The target is a ParB/Sulfiredoxin domain-containing protein from an Anaerolineae bacterium.

Target sequence: MDDRRGRRKAAWVEIPIGEVRLVSPMHLADWPRRAEVVPGFAERVARVRSTGRWPGRPLRVRRQGEGYVLVSGFSRLAVALEAGLEAVRAVVEAAVQEVPLSAIRLRPWQERARLNPQKLARRLEQARANVGGAPGCLALPVPLVVRPARAGEPAGYTLLDGLYWYHVALALAREGNLDNPFVPVIVRG

Starting minibinder sequence: MREELRRNLDEFLRAVKEKRSAAEMFGAFKRLYLSYKALVALGDDSEVVREAGEVVDAIMRGYDLNN

Computed backbone of the complex, before any changes:
């Protein structure tokens, strides 16, 4: 996909709410903040209870094992859980694969991008806390989004999204003195 | 109340460690949070309240770093 298309609208599916998992508990903080902002959160819960309808845009999830991992949308999930919905509306992202870091190329503007050092440092700290990936694979909290090389391009993948996580992966590889670690990716296109 | 908080804390930590469903993790966190806040409102300064506070603070502080 080129950048002119941006995000493609994907059809949502209905998933049993009990099959959704969190990658980390980081999302849970939204609930105390939201529940304490009455009437906004309570009003949304009441509306979902009365209508039985999913509150707003679909969640973003990815398949993992026999279930799904939440990518984004915990605020809506929390409303749905409080309202007692048994299913969620979700867009399912492609499966996570593992590819060599060296197989991923940046587009020209990505190579020229100036990264915010504070954001990069935060992401690196997050990745260091996210231990337990597969052997030889960096345990990035968020998979990179890539596409396969097109005709006329060197073999491998082109980075579509996750520039900060790409640089985190480089830093982790350097810290661990790793020659060519694998990284988690979602392949589109 | 302290025993209830201890149970809720242990259950939440177990849910996180076992990577249980979002519904289970949220339910466990909600019970932990509410029982913790109730004891804090009473001025309780027991060991279990301090331990629960560290866990709640880790959740709240760690996820503020992304803003």
């Amino acid at each position: 996909m080129d950048d002119r298309r941006g995000r493609r609208k994907a059809a949502w599916v209905e998933i049993p709410i009990g099959e959704v998992r969190l990658v980390s508990p980081m999302h849970l903080a939204d609930w105390p903040r939201r529940a304490e902002v009455v009437p906004g959160f309570a009003e949304r819960v009441a509306r979902v209870r009365s209508t039985g309808r999913w509150p707003g845009r679909p969640l973003r999830v990815r398949r993992q094992g026999e279930g799904y991992v939440l990518v984004s949308g915990f605020s809506r999930l929390a409303v749905a859980l409080e309202a007692g919905l048994e299913a969620v509306r979700a867009v399912v992202e492609a499966a996570v694969q593992e590819v060599p870091l060296s197989a991923i190329r940046l587009r020209p503007w990505q190579e020229r991008a100036r990264l915010n050092p504070q954001k990069l440092a935060r992401r690196l700290e997050q990745a260091r806390a996210n231990v337990g990936g597969a052997p030889g694979c960096l345990a990035l909290p968020v998979p990179l989004v890539v596409r396969p090389a097109r005709a006329g391009e060197p073999a491998g993948y082109t980075l579509l999204d996750g520039l900060y996580w790409y640089h985190v992966a480089l830093a982790l590889a350097r810290e661990g003195n790793l020659d060519n670690p694998f990284v988690p990716v979602i392949v589109r296109g | 109340m302290r025993e209830e908080l201890r149970r809720n804390l242990d259950e939440f930590l177990r849910a996180v460690k076992e990577k249980r469903s979002a519904a289970e993790m949220f339910g466990a966190f909600k019970r932990l949070y509410l029982s913790y806040k109730a004891l804090v409102a009473l001025g309780d300064d027991s060991e279990v309240v301090r331990e629960a506070g560290e866990v709640v603070d880790a959740i709240m502080r760690g996820y503020d770093l992304n803003n």

All structures here are computed, and so are the effects on binding, none of which has been measured in an experiment.

Q: What does F26I, in the binder's second helix, do?

A: Predicted binding is weaker than for the starting design, which remains the incumbent. The binder's Phe26 nestles among the target's Leu28, Trp31, Phe74, Ala78, Leu81 and Glu82. Isoleucine no longer reaches Ala78 or Glu82, which suggests that a shorter, branched side chain fills this largely hydrophobic pocket less well. Elsewhere, binder Val16 loses target Pro25, and binder Met60 loses its backbone hydrogen bond to target Arg33.

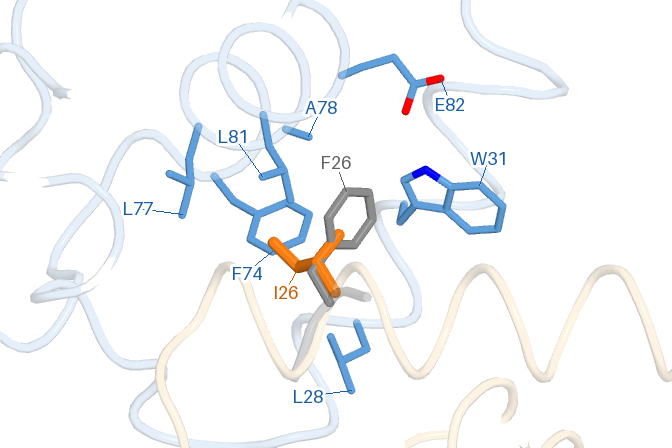
F26I, with the old side chain in gray, the new one in orange, and the target's Leu28, Trp31, Phe74, Leu77, Ala78, Leu81 and Glu82 in blue. Only one of the repeated predictions is pictured each time, with dashes for its possible hydrogen bonds; the text follows the consensus of the predictions, so the two can differ.

Q: How does M25Q, one residue earlier, fare?

A: Predicted binding is essentially unchanged, and the incumbent keeps Met25. That methionine lies against the target's Leu22, Pro25 and Leu28. Glutamine retains only Leu22 but adds a hydrogen bond to its backbone, which may offset the lost nonpolar contact.

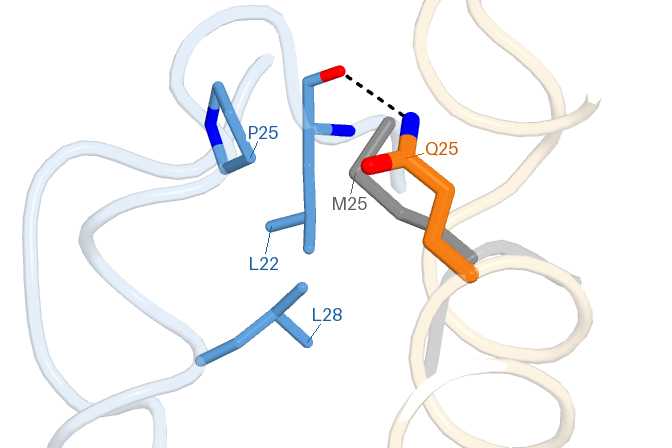
M25Q beside the target's Leu22, Pro25 and Leu28.

Q: What happens with Y63H, in the third helix?

A: Predicted binding is improved, and this mutant becomes the incumbent. The binder's Tyr63 only grazes the target's Pro25, Met26 and Ala29, and histidine grazes Met26 alone. Such faint contacts do not explain the gain.

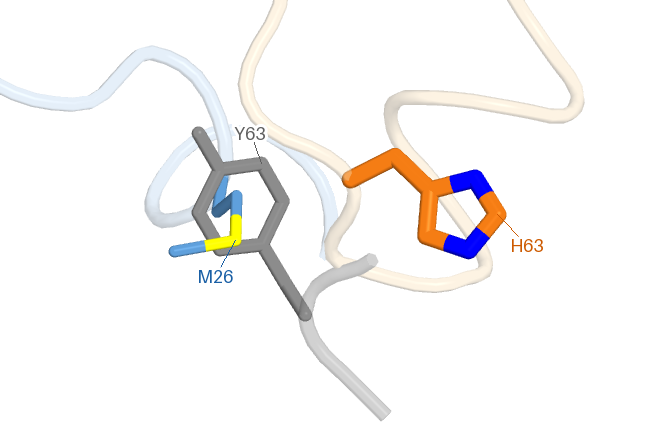
Y63H near the target's Met26, with the old binder laid onto the new pose.

Q: What is the effect of Y33E, in the second helix?

A: The substitution reduces predicted binding and is dropped. The binder's Tyr33 rests on the target's Trp31 and Pro32 and hydrogen-bonds to Glu36, whereas glutamate merely brushes Pro32. Losing the ring is a likely cost, and a negative charge near Glu36 may add to it. Binder Lys19, Met25 and Phe26 also lose their links to target Arg21, Leu22 and Phe74, respectively.

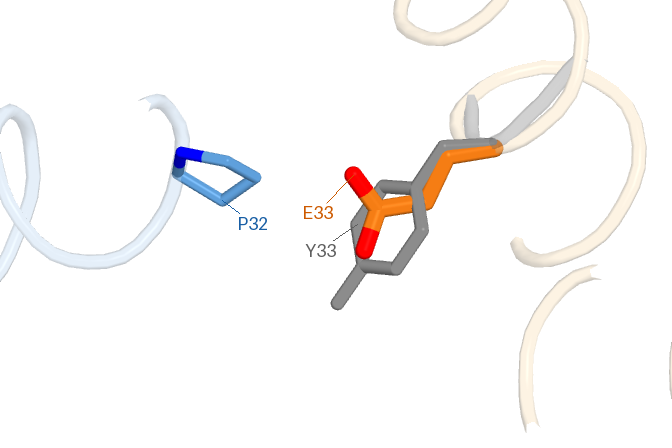
Y33E near the target's Pro32, with the old binder laid onto the new pose.

Q: How does F26A compare with the incumbent?

A: Predicted binding is far weaker, so the binder keeps Phe26. The mutant cannot be placed reliably on the target, leaving no new contacts to interpret. Alanine's methyl group presumably leaves empty the space that the ring fills among the target's Leu28, Trp31, Phe74 and Leu81. This fits the milder loss with the mid-sized isoleucine.

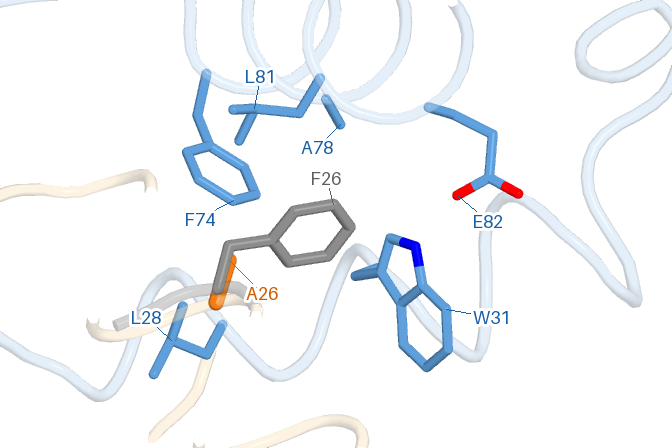
F26A with the target's Leu28, Trp31, Phe74, Ala78, Leu81 and Glu82.

Q: What does Y33F do?

A: It leaves predicted binding about the same, and the incumbent retains Tyr33. Phenylalanine preserves the contacts with the target's Trp31 and Pro32 but has no hydroxyl to offer Glu36. Together with Y33E, this suggests that the ring matters more than the hydrogen bond.

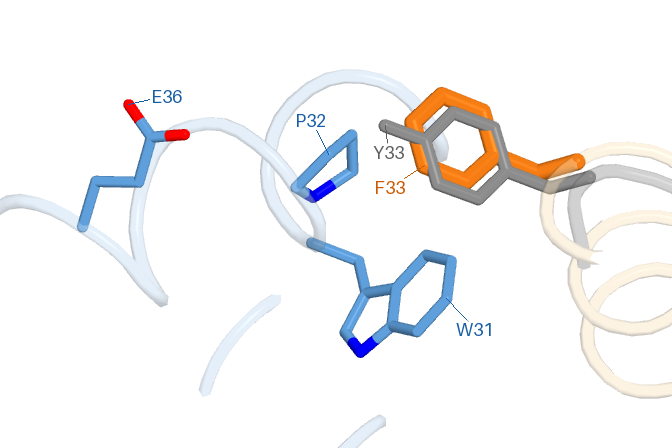
Y33F beside the target's Trp31, Pro32 and Glu36.

Q: How does M60F/H63Y, a pair in the third helix, fare?

A: Predicted binding is stronger, and both substitutions are carried forward. The binder's Met60 touches the target's Ala29 and Pro32 and makes a backbone hydrogen bond to Arg33; Phe60 lies against all three. Where binder His63 skims target Met26, the restored Tyr63 now meets target Ala29, Asp30 and Arg33 and hydrogen-bonds to Asp30. Binder Asp64 gains a salt bridge to target Arg33 and binder Asn66 reaches target Met26, although binder Met25 and Tyr33 give up some contacts.

This mutant differs from the starting design only by M60F, so the phenylalanine appears to help the once loosely placed tyrosine engage. Whether tyrosine outperforms histidine alongside Phe60 is not established.

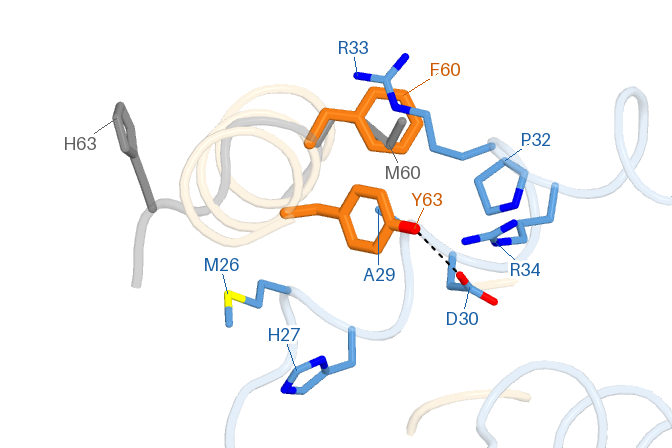
M60F/H63Y with target residues including Ala29, Asp30, Pro32 and Arg33, the old binder laid onto the new pose.

Q: What comes of A58F, also in the third helix?

A: Predicted binding is greatly reduced, and the incumbent stands. The binder's Ala58 has no lasting contact with the target, while phenylalanine reaches the target's Met26. Meanwhile, binder Asn66 loses that methionine and binder Tyr63 loses its hydrogen bond to target Asp30. The added bulk may shift how the helix sits, at a cost that gains elsewhere, such as a salt bridge from binder Lys37 to target Glu36, do not repay.

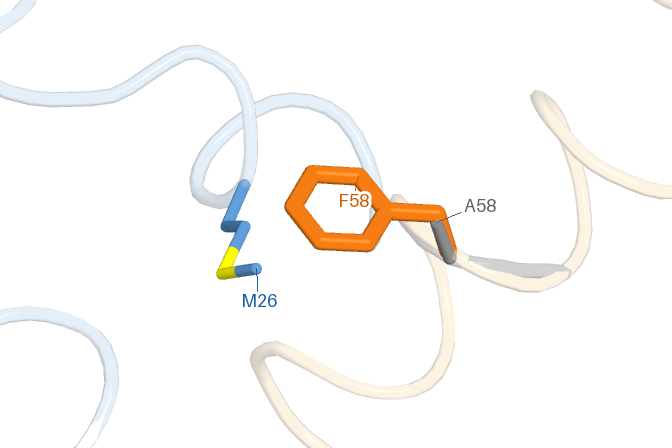
A58F beside the target's Met26, with the old binder laid onto the new pose.

Q: What about V16L, in the first helix?

A: This mutant has much weaker predicted binding and is set aside. Valine and leucine both contact the target's Pro25, but neighboring contacts rearrange: binder Phe26 trades target Ala78 for Leu22, and binder Ile59 trades target Pro25 for Leu28. The longer side chain may nudge a close fit out of alignment.

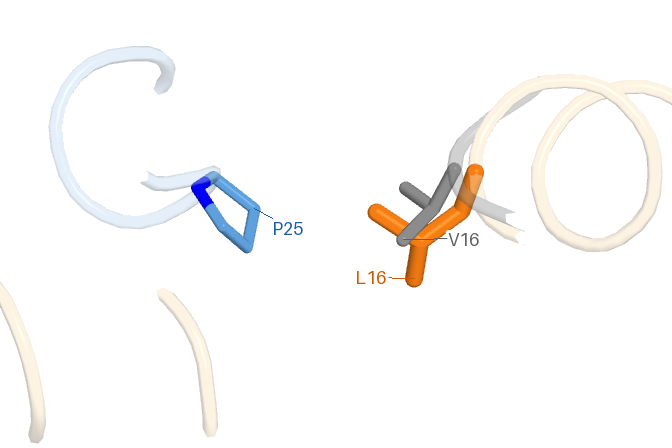
V16L next to the target's Pro25.

Q: How does R20W/Y63K, in a loop and the third helix, turn out?

A: Predicted binding is sharply reduced, and neither substitution is kept. At binder position 20, arginine and tryptophan alike only skim the target's Arg21. Binder Lys63 holds none of the tyrosine's contacts with target Ala29, Asp30 and Arg33, and binder Phe60 also loses Arg33, though a few contacts form elsewhere. Losing the tyrosine is a plausible cause, but the two effects cannot be separated.

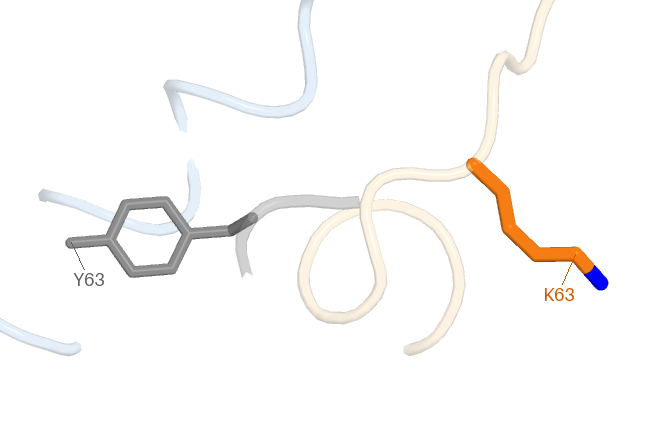
Y63K, with the old binder laid onto the new pose and no target residue close enough to draw.

Q: What is the effect of F60E?

A: Predicted binding is weaker, so the binder's Phe60 stays. Its ring covers the target's Ala29, Pro32 and Arg33, all of which glutamate hardly reaches. A carboxylate could in principle pair with the arginine, but no such salt bridge appears. This patch seems to favor a broad nonpolar partner.

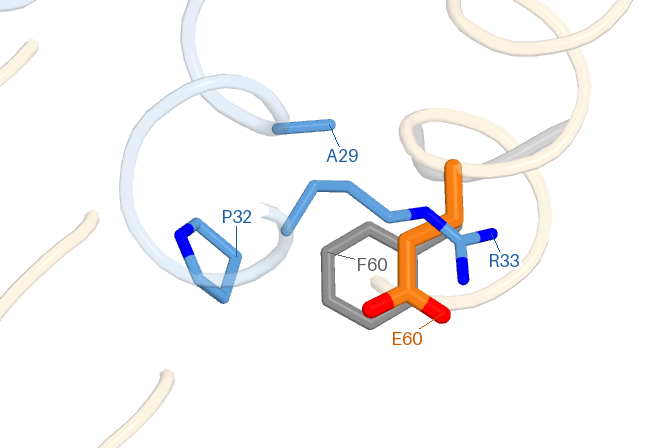
F60E with the target's Ala29, Pro32 and Arg33.

Q: What does F12L/L34F, across the first and second helices, do?

A: The pair reduces predicted binding and is discarded. The binder's Phe12 leans on the target's Leu28, which the smaller leucine only brushes. At binder position 34, either side chain contacts target Trp31, so the ring finds no new partner. Binder Met25, Phe26 and Ile59 gain contacts, but thinner packing at position 12 may outweigh these; neither substitution is tested alone.

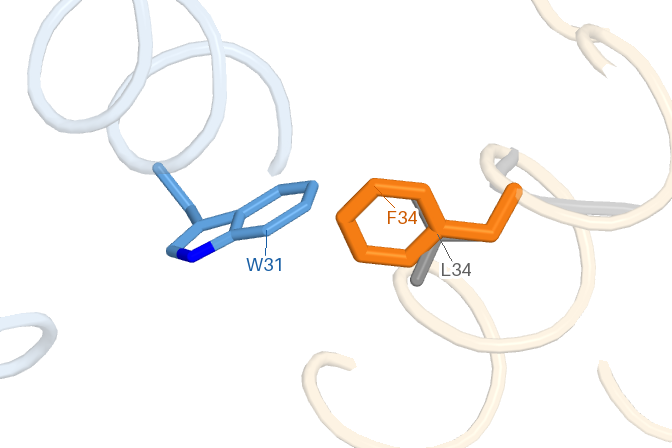
L34F beside the target's Trp31, with the old binder laid onto the new pose.

Q: How does A22V, early in the second helix, fare?

A: Predicted binding is stronger, making this mutant the incumbent. The binder's Ala22 touches the target's Val20, Arg21 and Leu22 and shares a backbone hydrogen bond with Val20. Valine gives up Val20, keeps the other two and reaches target Leu77, while binder Met25 regains target Leu22. The extra hydrophobic contact seems to be worth more than the lost hydrogen bond.

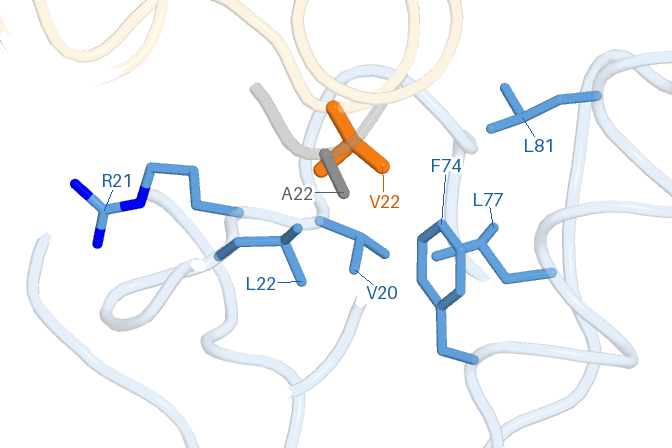
A22V among the target's Val20, Arg21, Leu22, Phe74, Leu77 and Leu81.

Q: What happens with A15L/A58F, in the first and third helices?

A: Predicted binding is far weaker, and the binder keeps both alanines. Neither position contacts the target consistently, before or after, and the small shifts elsewhere do not explain the loss. The larger side chains might disturb how the binder's own helices fit together.

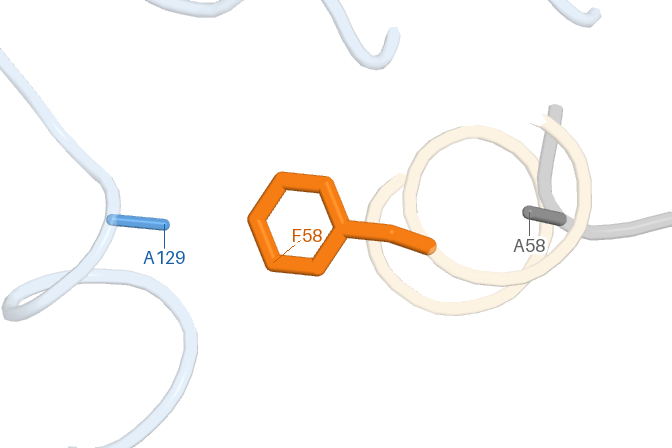
A58F with the target's Ala129.

Q: What does D64E, in the third helix, do?

A: Predicted binding is reduced, and the incumbent retains Asp64. Both acids form a salt bridge with the target's Arg33, so the contacts offer no explanation. Glutamate's longer, more flexible side chain may simply make that pairing less favorable.

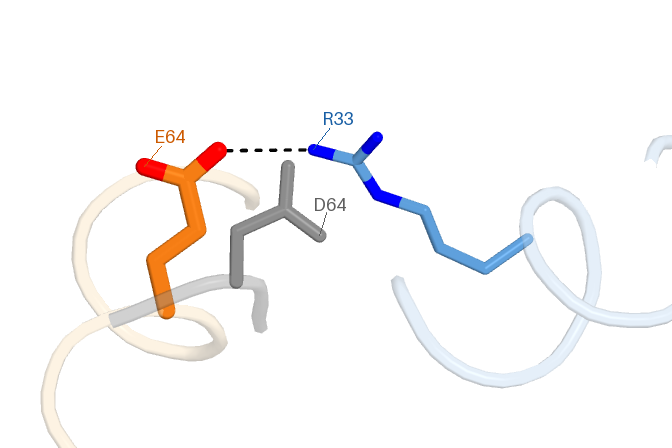
D64E beside the target's Arg33.

Q: How does V22A/L65E, in the second and third helices, compare?

A: Predicted binding is weaker than the incumbent's, so the pair is dropped. Binder Ala22 recovers the backbone hydrogen bond with target Val20 but loses Leu77, while binder Met25 and Phe26 lose target Leu22 and Phe74, respectively. Neither leucine nor glutamate at binder position 65 holds a contact with the target. The result fits an undoing of the A22V gain, though the share of L65E is unknown.

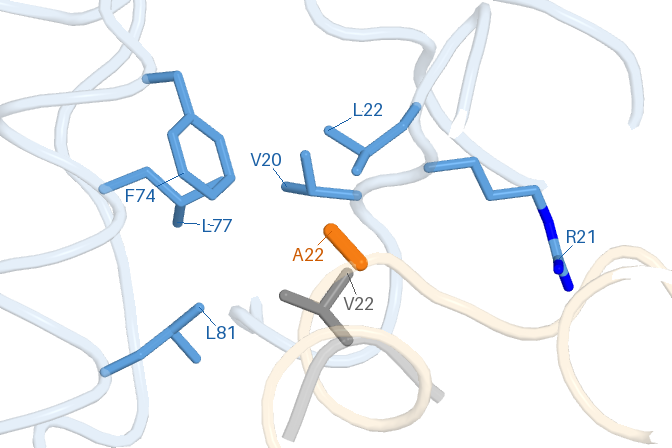
V22A among the target's Val20, Arg21, Leu22, Phe74, Leu77 and Leu81.

Q: What does A58F do alone, with the binder's Val22 in place?

A: Predicted binding is reduced, and the binder's Ala58 remains. Alanine has no regular partner on the target, whereas phenylalanine here meets the target's Glu125, Gln126 and Ala129, and binder Lys19 picks up target Val131. Every mutant carrying Phe58 fares worse, whatever the ring touches, which suggests that its bulk is poorly accommodated.

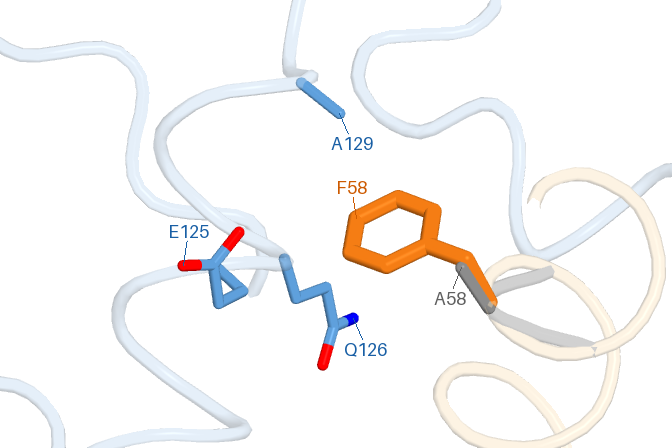
A58F with the target's Glu125, Gln126 and Ala129, the old binder laid onto the new pose.

The best design overall is A22V/M60F, with binder position 63 back at its original tyrosine. Its predicted binding is far stronger than the starting design's, and its interface is modelled with confidence.

Final sequence: MREELRRNLDEFLRAVKEKRSVAEMFGAFKRLYLSYKALVALGDDSEVVREAGEVVDAIFRGYDLNN

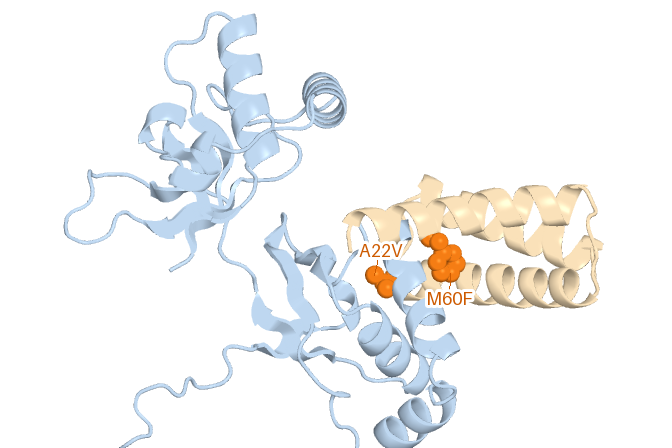
The whole final complex, with the target in pale blue, the binder in pale orange and the side chains that differ from the start as orange spheres.

The predictions favor a binder that lays aromatic rings against this target's helices. Binder position 26 needs a large side chain such as phenylalanine for the pocket around the target's Leu28, Trp31, Phe74 and Leu81. Position 33 wants a ring over target Trp31 and Pro32, with the hydroxyl optional. Binder Phe60 and Tyr63 together cover target Ala29, Asp30, Pro32 and Arg33, and aspartate is preferred to glutamate at position 64 for the salt bridge to that arginine.

Around these anchors, the predictions favor nonpolar side chains of closely matched size: valine over alanine at binder position 22, valine over leucine at 16, and possibly phenylalanine at 12, while 25 accepts methionine or glutamine. They argue against shrinking Phe26, replacing the rings at 33 or 60 with glutamate, and putting a bulky ring at 58, even when it brings new contacts with the target.